Researcher: The target is Immunity protein 53 from Lentzea: MRDDLPETVPSAHRLEAWTTAGDLLGCWDGTEAAAVLELVATFPGEEGMRCFNPGYAIWAYSADGEFLFDLEFCYRCNWVGVREQGQRQRLVPFEPESVPAKELLARFLAFEPSTRD

The starting binder is a nanobody: EVQLLESGGGEVQPGGSLRLSCAASGFTFSVYAMSWYRQAPGKQREWVSTIYHDGDTFYAESVKGRFTISRDNAKNTLYLQMSSLRAEDTAVYYCAKTRGLTIGEDEDNVAYWGQGTLVTVKP

Backbone model:
């Protein structure tokens, strides 16, 4: 997936993790933000399904607090929605059962208290 | 209990202006992309415009330069300022909320529709 990510990835300093129900789950900053984006960059490509109903999102910001891009993840449909500021969202296929995709999902779930019990 | 309530439709002369409003409730308005669609008699519903959480806006080619989408997150309200109206703009206009936070241009991704408000451009 690396070549499908925005050129502004190296400028990302803070990532906000969201559910698509509108809940802010938490944030990743600095080196942790870079590590999360490296997970996404390593997603293997697969054929997507004929749907898009994402459950989680990442909003990425520069160190100056400027919005850079967002990512929306549909683990059921095998798509990541990628949207850079000033551009329409595009869909990029990924394998949801891959090691890096499972790790990212685990990081989303770690913010939700009911999943830790 | 998502609710989208459109208003501001009516009759207008060619070249005239109208402002549509959509009052939203039952969800965190500010984080979602919001869209306007329209359906002319005998036609398929078509995308008109989208505004994203970061304020970025996109328009169908047929309305660029004439319509302006905006939002007031403090009032949970979406707007469509229409100007230079033409007969082909006659339609029922719908407010729409997508399933994702950022997808607003494909009708298949719409989770909730308003009831619609009729705009009629008269000769």
């Amino acid at each position: 997936m690396r070549d499908d990510l925005p050129e502004t990835v190296p400028s990302a300093h803070r990532l906000e993790a969201w559910t698509t129900a509108g809940d802010l789950l938490g944030c990743w900053d600095g080196t942790e933000a870079a590590a999360v984006l490296e997970l996404v960059a390593t997603f293997p490509g697969e054929e997507g399904m004929r749907c898009f109903n994402p459950g989680y999102a990442i909003w990425a910001y520069s160190a100056d607090g400027e919005f850079l891009f967002d990512l929306e993840f549909c683990y059921r449909c095998n798509w990541v929605g990628v949207r850079e500021q000033g551009q329409r969202q595009r869909l990029v296929p990924f394998e949801p059962e891959s090691v890096p995709a499972k790790e990212l999902l685990a990081r989303f779930l770690a913010f939700e208290p009911s999943t830790r019990d | 209990e998502v609710q989208l309530l459109e208003s501001g439709g009516g009759e207008v002369q060619p070249g005239g202006s109208l402002r549509l409003s959509c009052a939203a409730s039952g969800f965190t308005f500010s984080v979602y992309a919001m869209s306007w669609y329209r359906q002319a008699p005998g036609k398929q519903r078509e995308w008109v415009s989208t505004i994203y959480h970061d304020g970025d806006t996109f328009y169908a080619e047929s309305v660029k330069g004439r319509f302006t989408i905006s939002r007031d997150n403090a009032k949970n309200t979406l707007y469509l300022q229409m100007s230079s109206l033409r007969a082909e703009d006659t339609a029922v206009y719908y407010c729409a909320k997508t399933r994702g936070l950022t997808i607003g241009e494909d009708e298949d991704n719409v989770a909730y529709w308003g009831q619609g408000t009729l705009v009629t451009v008269k000769p």

With each chain numbered sequentially, not by an antibody scheme, where do they meet?

Modeller: All structures and binding effects here are predictions; none of these binders has been made or measured. The target offers an aromatic patch (W18, W59, F67), two acids (D70, E72), and R83 with the loop that follows it. The binder's CDR1 lies by target W18 and T20 to G22, CDR2 gathers around target R83, and CDR3 reaches the acids and target F52. Each candidate modifies the template, meaning the best design so far.

Researcher: Would you keep or drop a candidate with Y32W in CDR1 and G100A in CDR3?

Modeller: Drop it; predicted binding suffers. Binder Y32 hydrogen-bonds to the backbone of target T20, A21 and G22, whereas tryptophan just rests against T20. Alanine adds contact with target P54. Either larger residue may fit awkwardly.

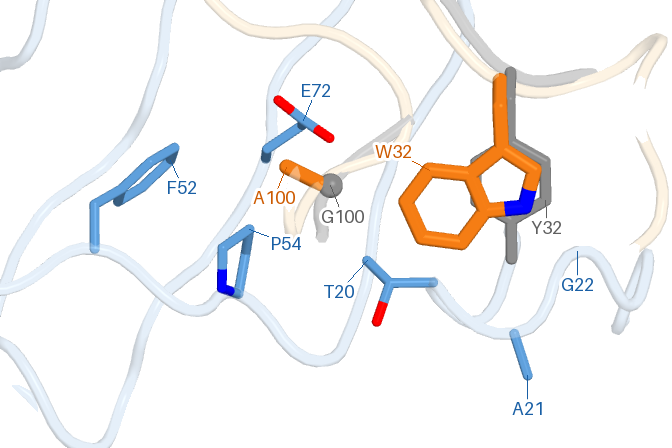
Y32W and G100A near target T20, G22 and P54, with old side chains gray, new ones orange and target residues blue. These views use one predicted model apiece and draw its polar contacts as dashes; some don't hold up in repeat predictions, and the text doesn't count them.

Researcher: Is T28Y with D56H expected to enhance or reduce affinity?

Modeller: It is expected to reduce it. Binder position 28, in CDR1, only grazes the target either way. In CDR2, histidine leans on target Q85 and G86 but gives up aspartate's salt bridge to R83 and hydrogen bond to the G86 backbone. Losing that charge pairing is the likelier cause.

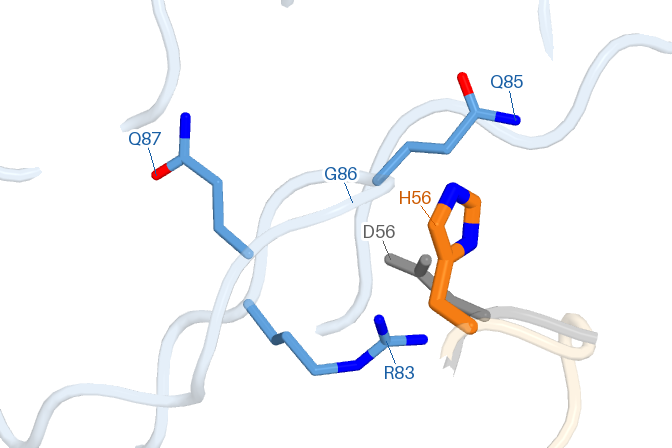
D56H beside target R83, Q85 and G86.

Researcher: Does H53Y with G100Q sacrifice binding strength?

Modeller: Yes, a great deal of predicted strength. Binder H53, in CDR2, lies against target W59 and F67 while hydrogen-bonding to D70 and R83. The candidate has no reliable placement, so crowding by the larger side chains is only a guess.

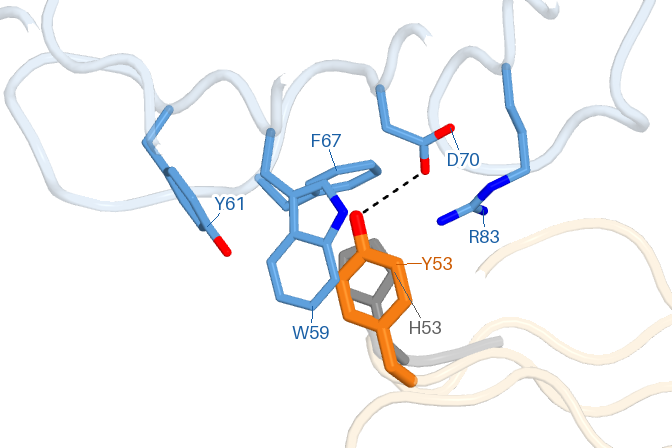
H53Y among target W59, F67, D70 and R83.

Researcher: What is the expected outcome of Y52R with D56S, both in CDR2?

Modeller: Probably much weaker binding, with no convincing bound arrangement. In the template, binder Y52 lies against target R83 and binder D56 pairs with its charge. Removing the acid while adding a positive charge plausibly repels that arginine.

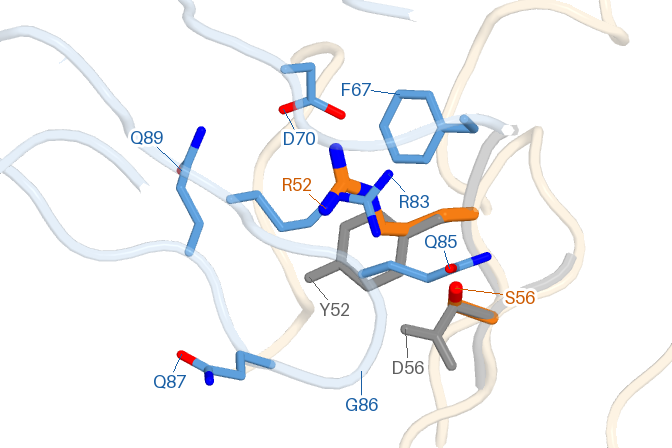
Y52R and D56S overlaid on the template's pose near target R83 and G86.

Researcher: With Y52N and G100A, would the complex be more or less stable?

Modeller: Far less stable, by prediction, and its geometry is uncertain. Asparagine lacks the broad ring that covers target R83, though the alanine, replacing a glycine with little target contact, may also restrict CDR3.

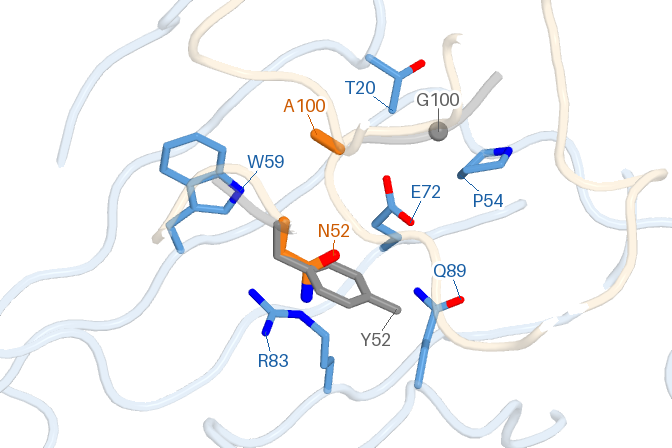
Y52N and G100A overlaid on the template's pose near target R83 and P54.

Researcher: Would you keep or drop Y52T with L101Y?

Modeller: Drop it; modelled binding falls sharply, leaving no dependable pose. Binder L101, in CDR3, nestles against target W18, T20 and W59, with its backbone bonded to E72. Tyrosine may be too large there, while threonine removes the ring beside target R83.

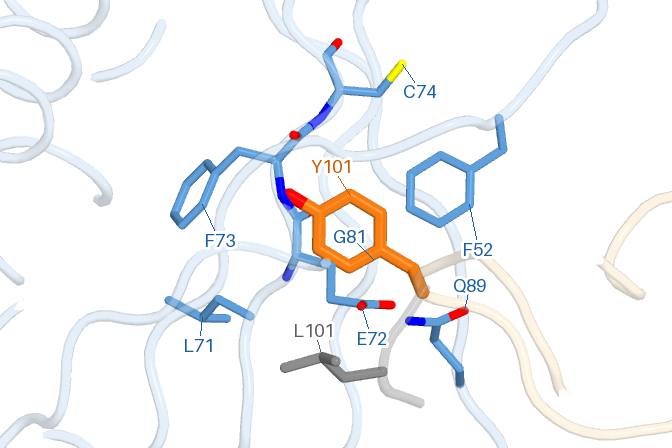
L101Y overlaid on the template's pose near target F52, E72 and Q89.

Researcher: Should Y52S with I103L raise or lower affinity?

Modeller: It is expected to lower it greatly. Serine scarcely reaches target R83, and in CDR3 leucine leaves isoleucine's contact with target F52, merely brushing Q89. Repeated setbacks suggest that binder Y52 matters, although it never changes alone.

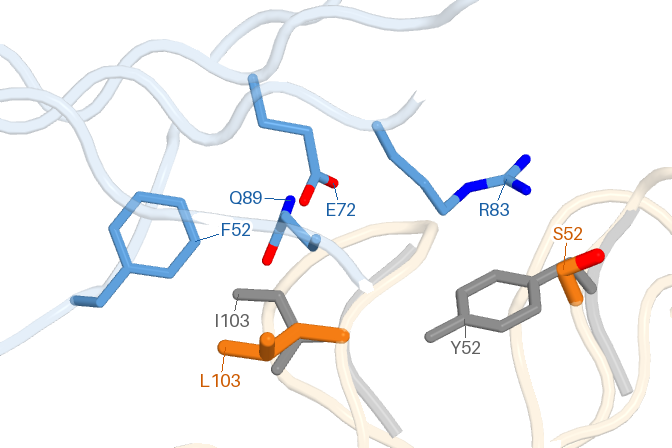
Y52S and I103L with target F52, R83 and Q89.

Researcher: Does A33V with D54N cost binding strength?

Modeller: No, predicted strength improves, and this becomes the template. Binder position 33, in CDR1, has no steady target contact before or after. In CDR2, asparagine stays against target F67 and exchanges the R83 salt bridge for a hydrogen bond, while binder H53 loses its own bond to that arginine. These contacts don't explain the gain.

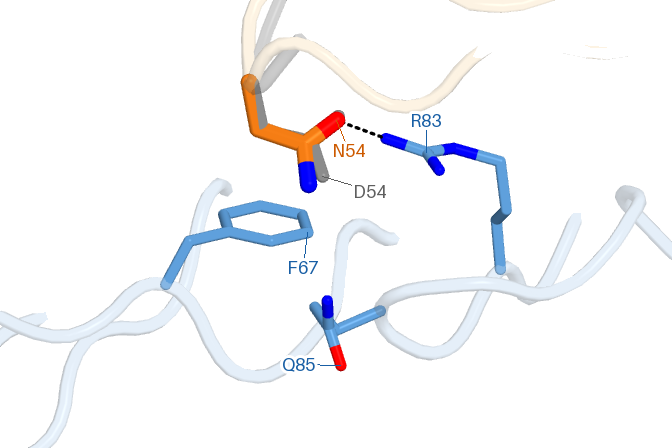
D54N beside target F67, R83 and Q85.

Researcher: What outcome do you expect from N54S with I103F?

Modeller: Probably greatly diminished binding. Serine preserves the contacts with target F67 and R83. Phenylalanine stays on target F52 but trades P54 for Q89, and binder Y32 loses its bond to target G22. The bulky ring may shift the binder, though these modest changes hardly account for so large a drop.

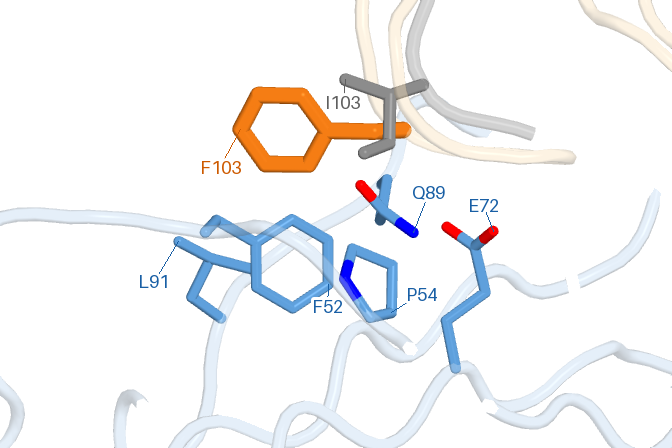
I103F among target F52, P54 and Q89.

Researcher: If T102K and I103R went into CDR3, would the complex gain or lose stability?

Modeller: It is predicted to lose a great deal, with no trustworthy placement. Binder T102 hydrogen-bonds to target D70, E72 and Q89, and binder I103 touches target F52 and P54. Positive charges might seem suited to the acids, but these long side chains may not fit.

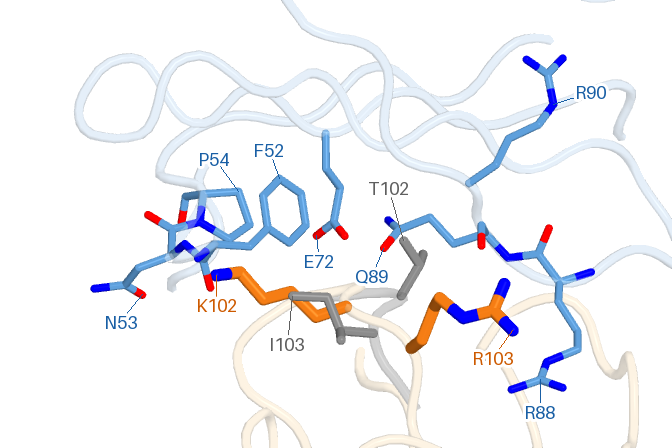
T102K and I103R overlaid on the template's pose near target F52, E72 and Q89.

Researcher: Is Y52F with N54E one to keep or drop?

Modeller: Drop it; computed binding is far worse, and the new contacts are uncertain. Both original residues meet target R83. Phenylalanine removes a hydroxyl, while glutamate adds length and charge, so either could be responsible.

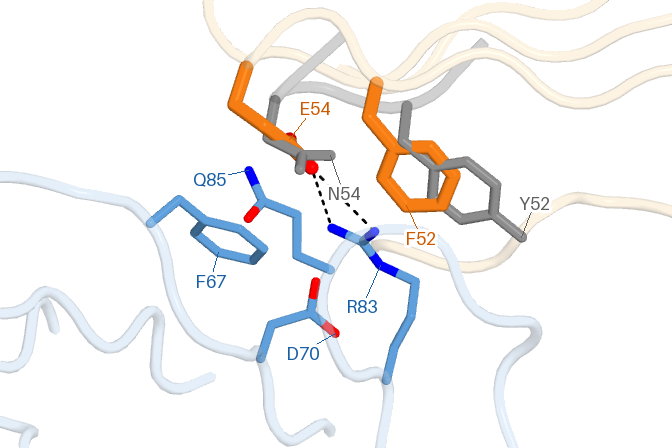
Y52F and N54E near target F67, D70 and R83.

Researcher: Is V31H with T102G likely to enhance or reduce affinity?

Modeller: A large reduction is expected. In CDR1, histidine retains valine's contacts with target W18 and W59 and adds a bond to the G22 backbone. Glycine keeps only the backbone bond to target E72, and binder L101 comes away from target W18. Losing the hydroxyl beside the acids may loosen CDR3.

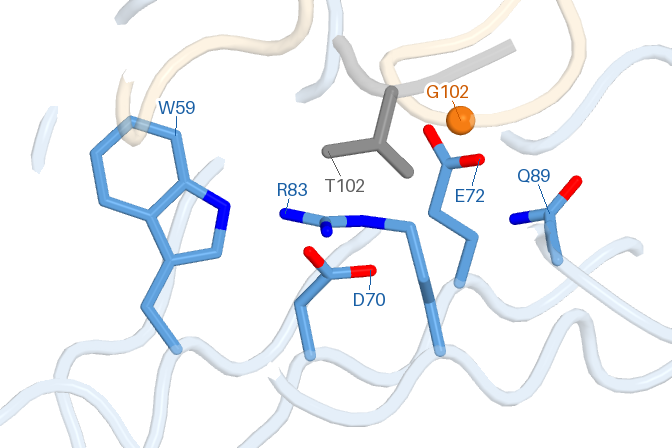
T102G beside target D70, E72 and Q89.

Researcher: Does H53W with I103V give up binding strength?

Modeller: Yes, predicted strength declines. Tryptophan still meets target W59 and F67 but lacks histidine's hydrogen bond to D70. Valine keeps target F52 and loses P54. A new contact between binder framework W47 and target R88 apparently doesn't compensate.

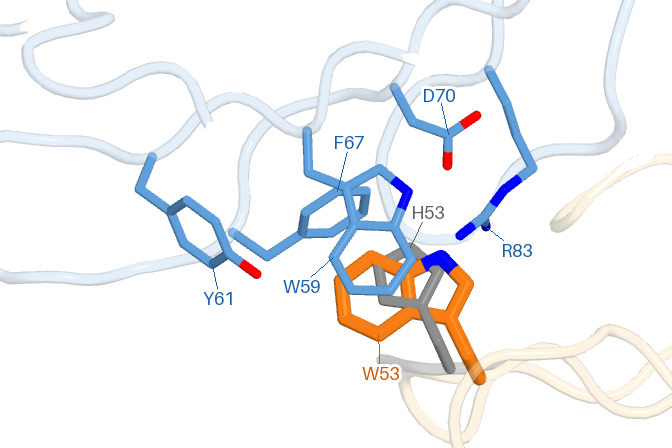
H53W among target W59, F67 and D70.

Researcher: What is the expected result of Y32L with T102G?

Modeller: Probably weaker binding. Leucine makes no lasting contact where tyrosine holds target T20 to G22. Glycine again removes the side-chain hydrogen bonds, and its CDR3 neighbours lose contact with target W18, F52 and P54. Both the ring and the threonine hydroxyl may be missed.

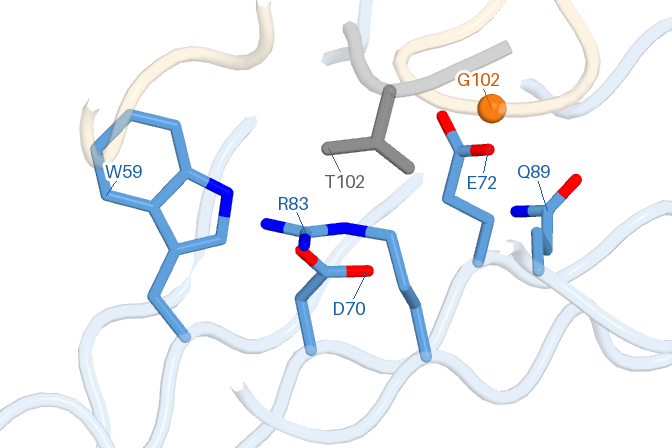
T102G with target W59, D70 and E72.

Researcher: Would N54W with L101F make the complex more or less stable?

Modeller: Much less stable in the prediction, with no well-defined pose. Large rings replace the asparagine bonded to target R83 and the leucine against target W18 and W59. Either site may lack room.

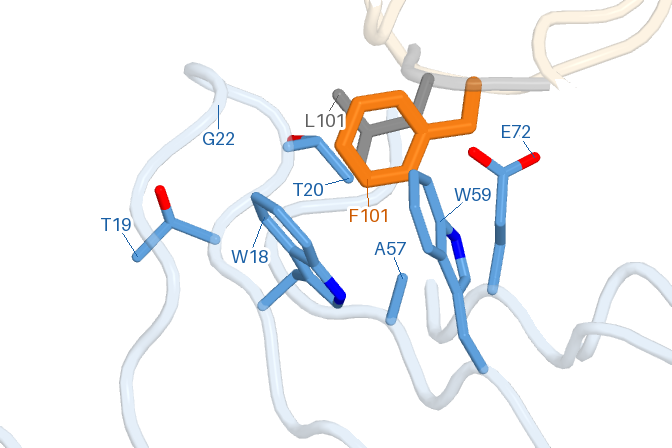
L101F near target W18, T20 and W59.

Researcher: Would you keep or drop Y32F with T102S?

Modeller: Keep it; predicted binding improves, and both replacements enter the template. Phenylalanine gives up tyrosine's hydrogen bonds but lies against target A21 and G22. Serine retains the bond to target D70 and the backbone bond to E72, losing the side-chain bonds to E72 and Q89. A ring and a small hydroxyl seem sufficient, though the contacts don't show why this is better.

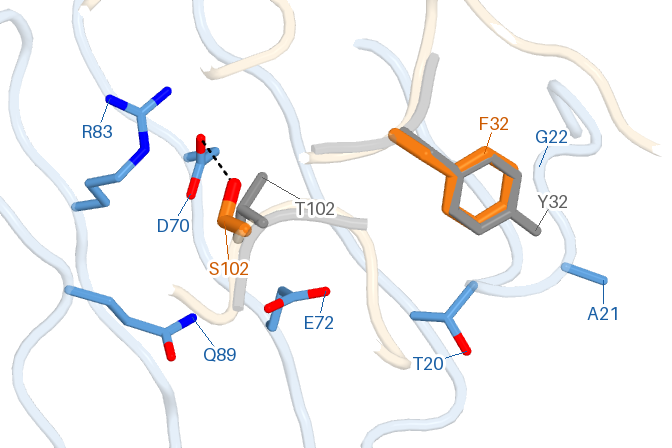
Y32F and T102S with target A21, G22, D70 and E72.

Researcher: Is H53N with L101S expected to strengthen or weaken affinity?

Modeller: It is expected to weaken it severely, and no reliable complex emerges. Binder H53 and L101 both cover the aromatic patch around target W59, which smaller polar side chains probably leave exposed.

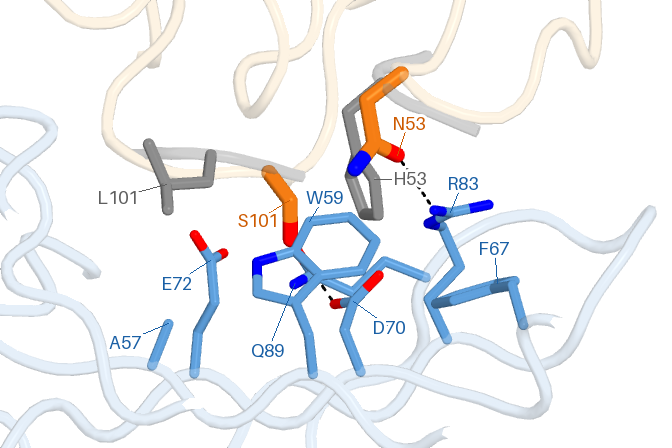
H53N and L101S near target W59, F67 and D70.

Researcher: Does F58Q with I103G sacrifice binding strength?

Modeller: No, modelled strength improves, making this the template. In CDR2, phenylalanine lies along target G86 to R88; glutamine keeps the R88 contact and hydrogen-bonds to the G86 backbone. Glycine relinquishes target F52 and P54. Binder W47, D56 and S102 gain contact with target R88, Q85 and E72 respectively, while binder E105 loses its salt bridge to target R88. The interface may settle more snugly, but neither replacement can take sole credit.

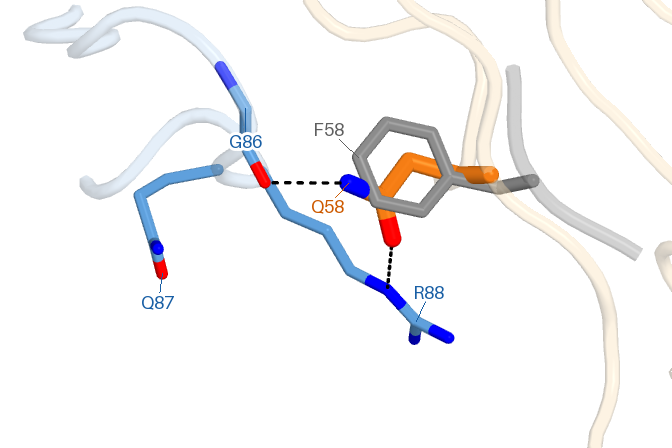
F58Q beside target G86, Q87 and R88.

Researcher: Which design is best overall?

Modeller: That candidate, carrying Y32F, A33V, D54N, F58Q, T102S and I103G. Its interface is confidently modelled, and it is predicted to bind far better than the start: EVQLLESGGGEVQPGGSLRLSCAASGFTFSVFVMSWYRQAPGKQREWVSTIYHNGDTQYAESVKGRFTISRDNAKNTLYLQMSSLRAEDTAVYYCAKTRGLSGGEDEDNVAYWGQGTLVTVKP

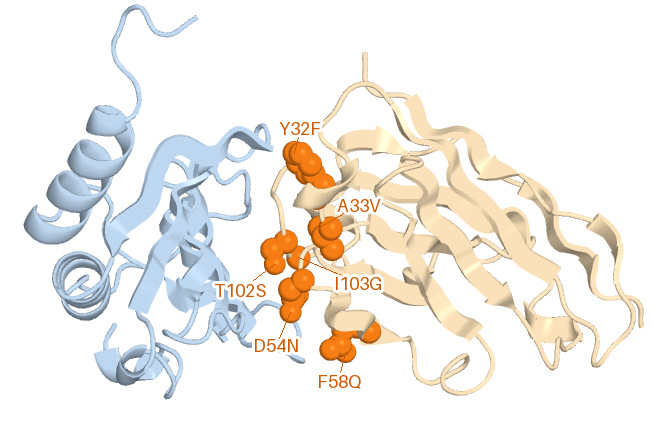
The final complex, with the target pale blue, the binder pale orange and side chains that differ from the start as orange spheres.

Researcher: What does this target want from a binder?

Modeller: Replacements come in pairs, so individual preferences are inferences. The predictions favor covering the target's aromatic patch with binder V31, H53 and L101, the histidine also bonding to target D70. They favor a phenyl ring at binder 32 against target T20 to G22, and a small hydroxyl at binder 102 beside the acids.

Around target R83, they favor binder Y52 for packing, N54 for hydrogen bonding and D56 for charge pairing, with binder Q58 bonding to the adjoining target loop. Binder 103 can do without a side chain, at least alongside that glutamine.

They disfavor larger rings or small polar residues at binder 53 and 101, replacing binder Y52 or D56, glycine at binder 102, and long positive side chains at binder 102 and 103. Close fit appears to matter more than added bulk or charge.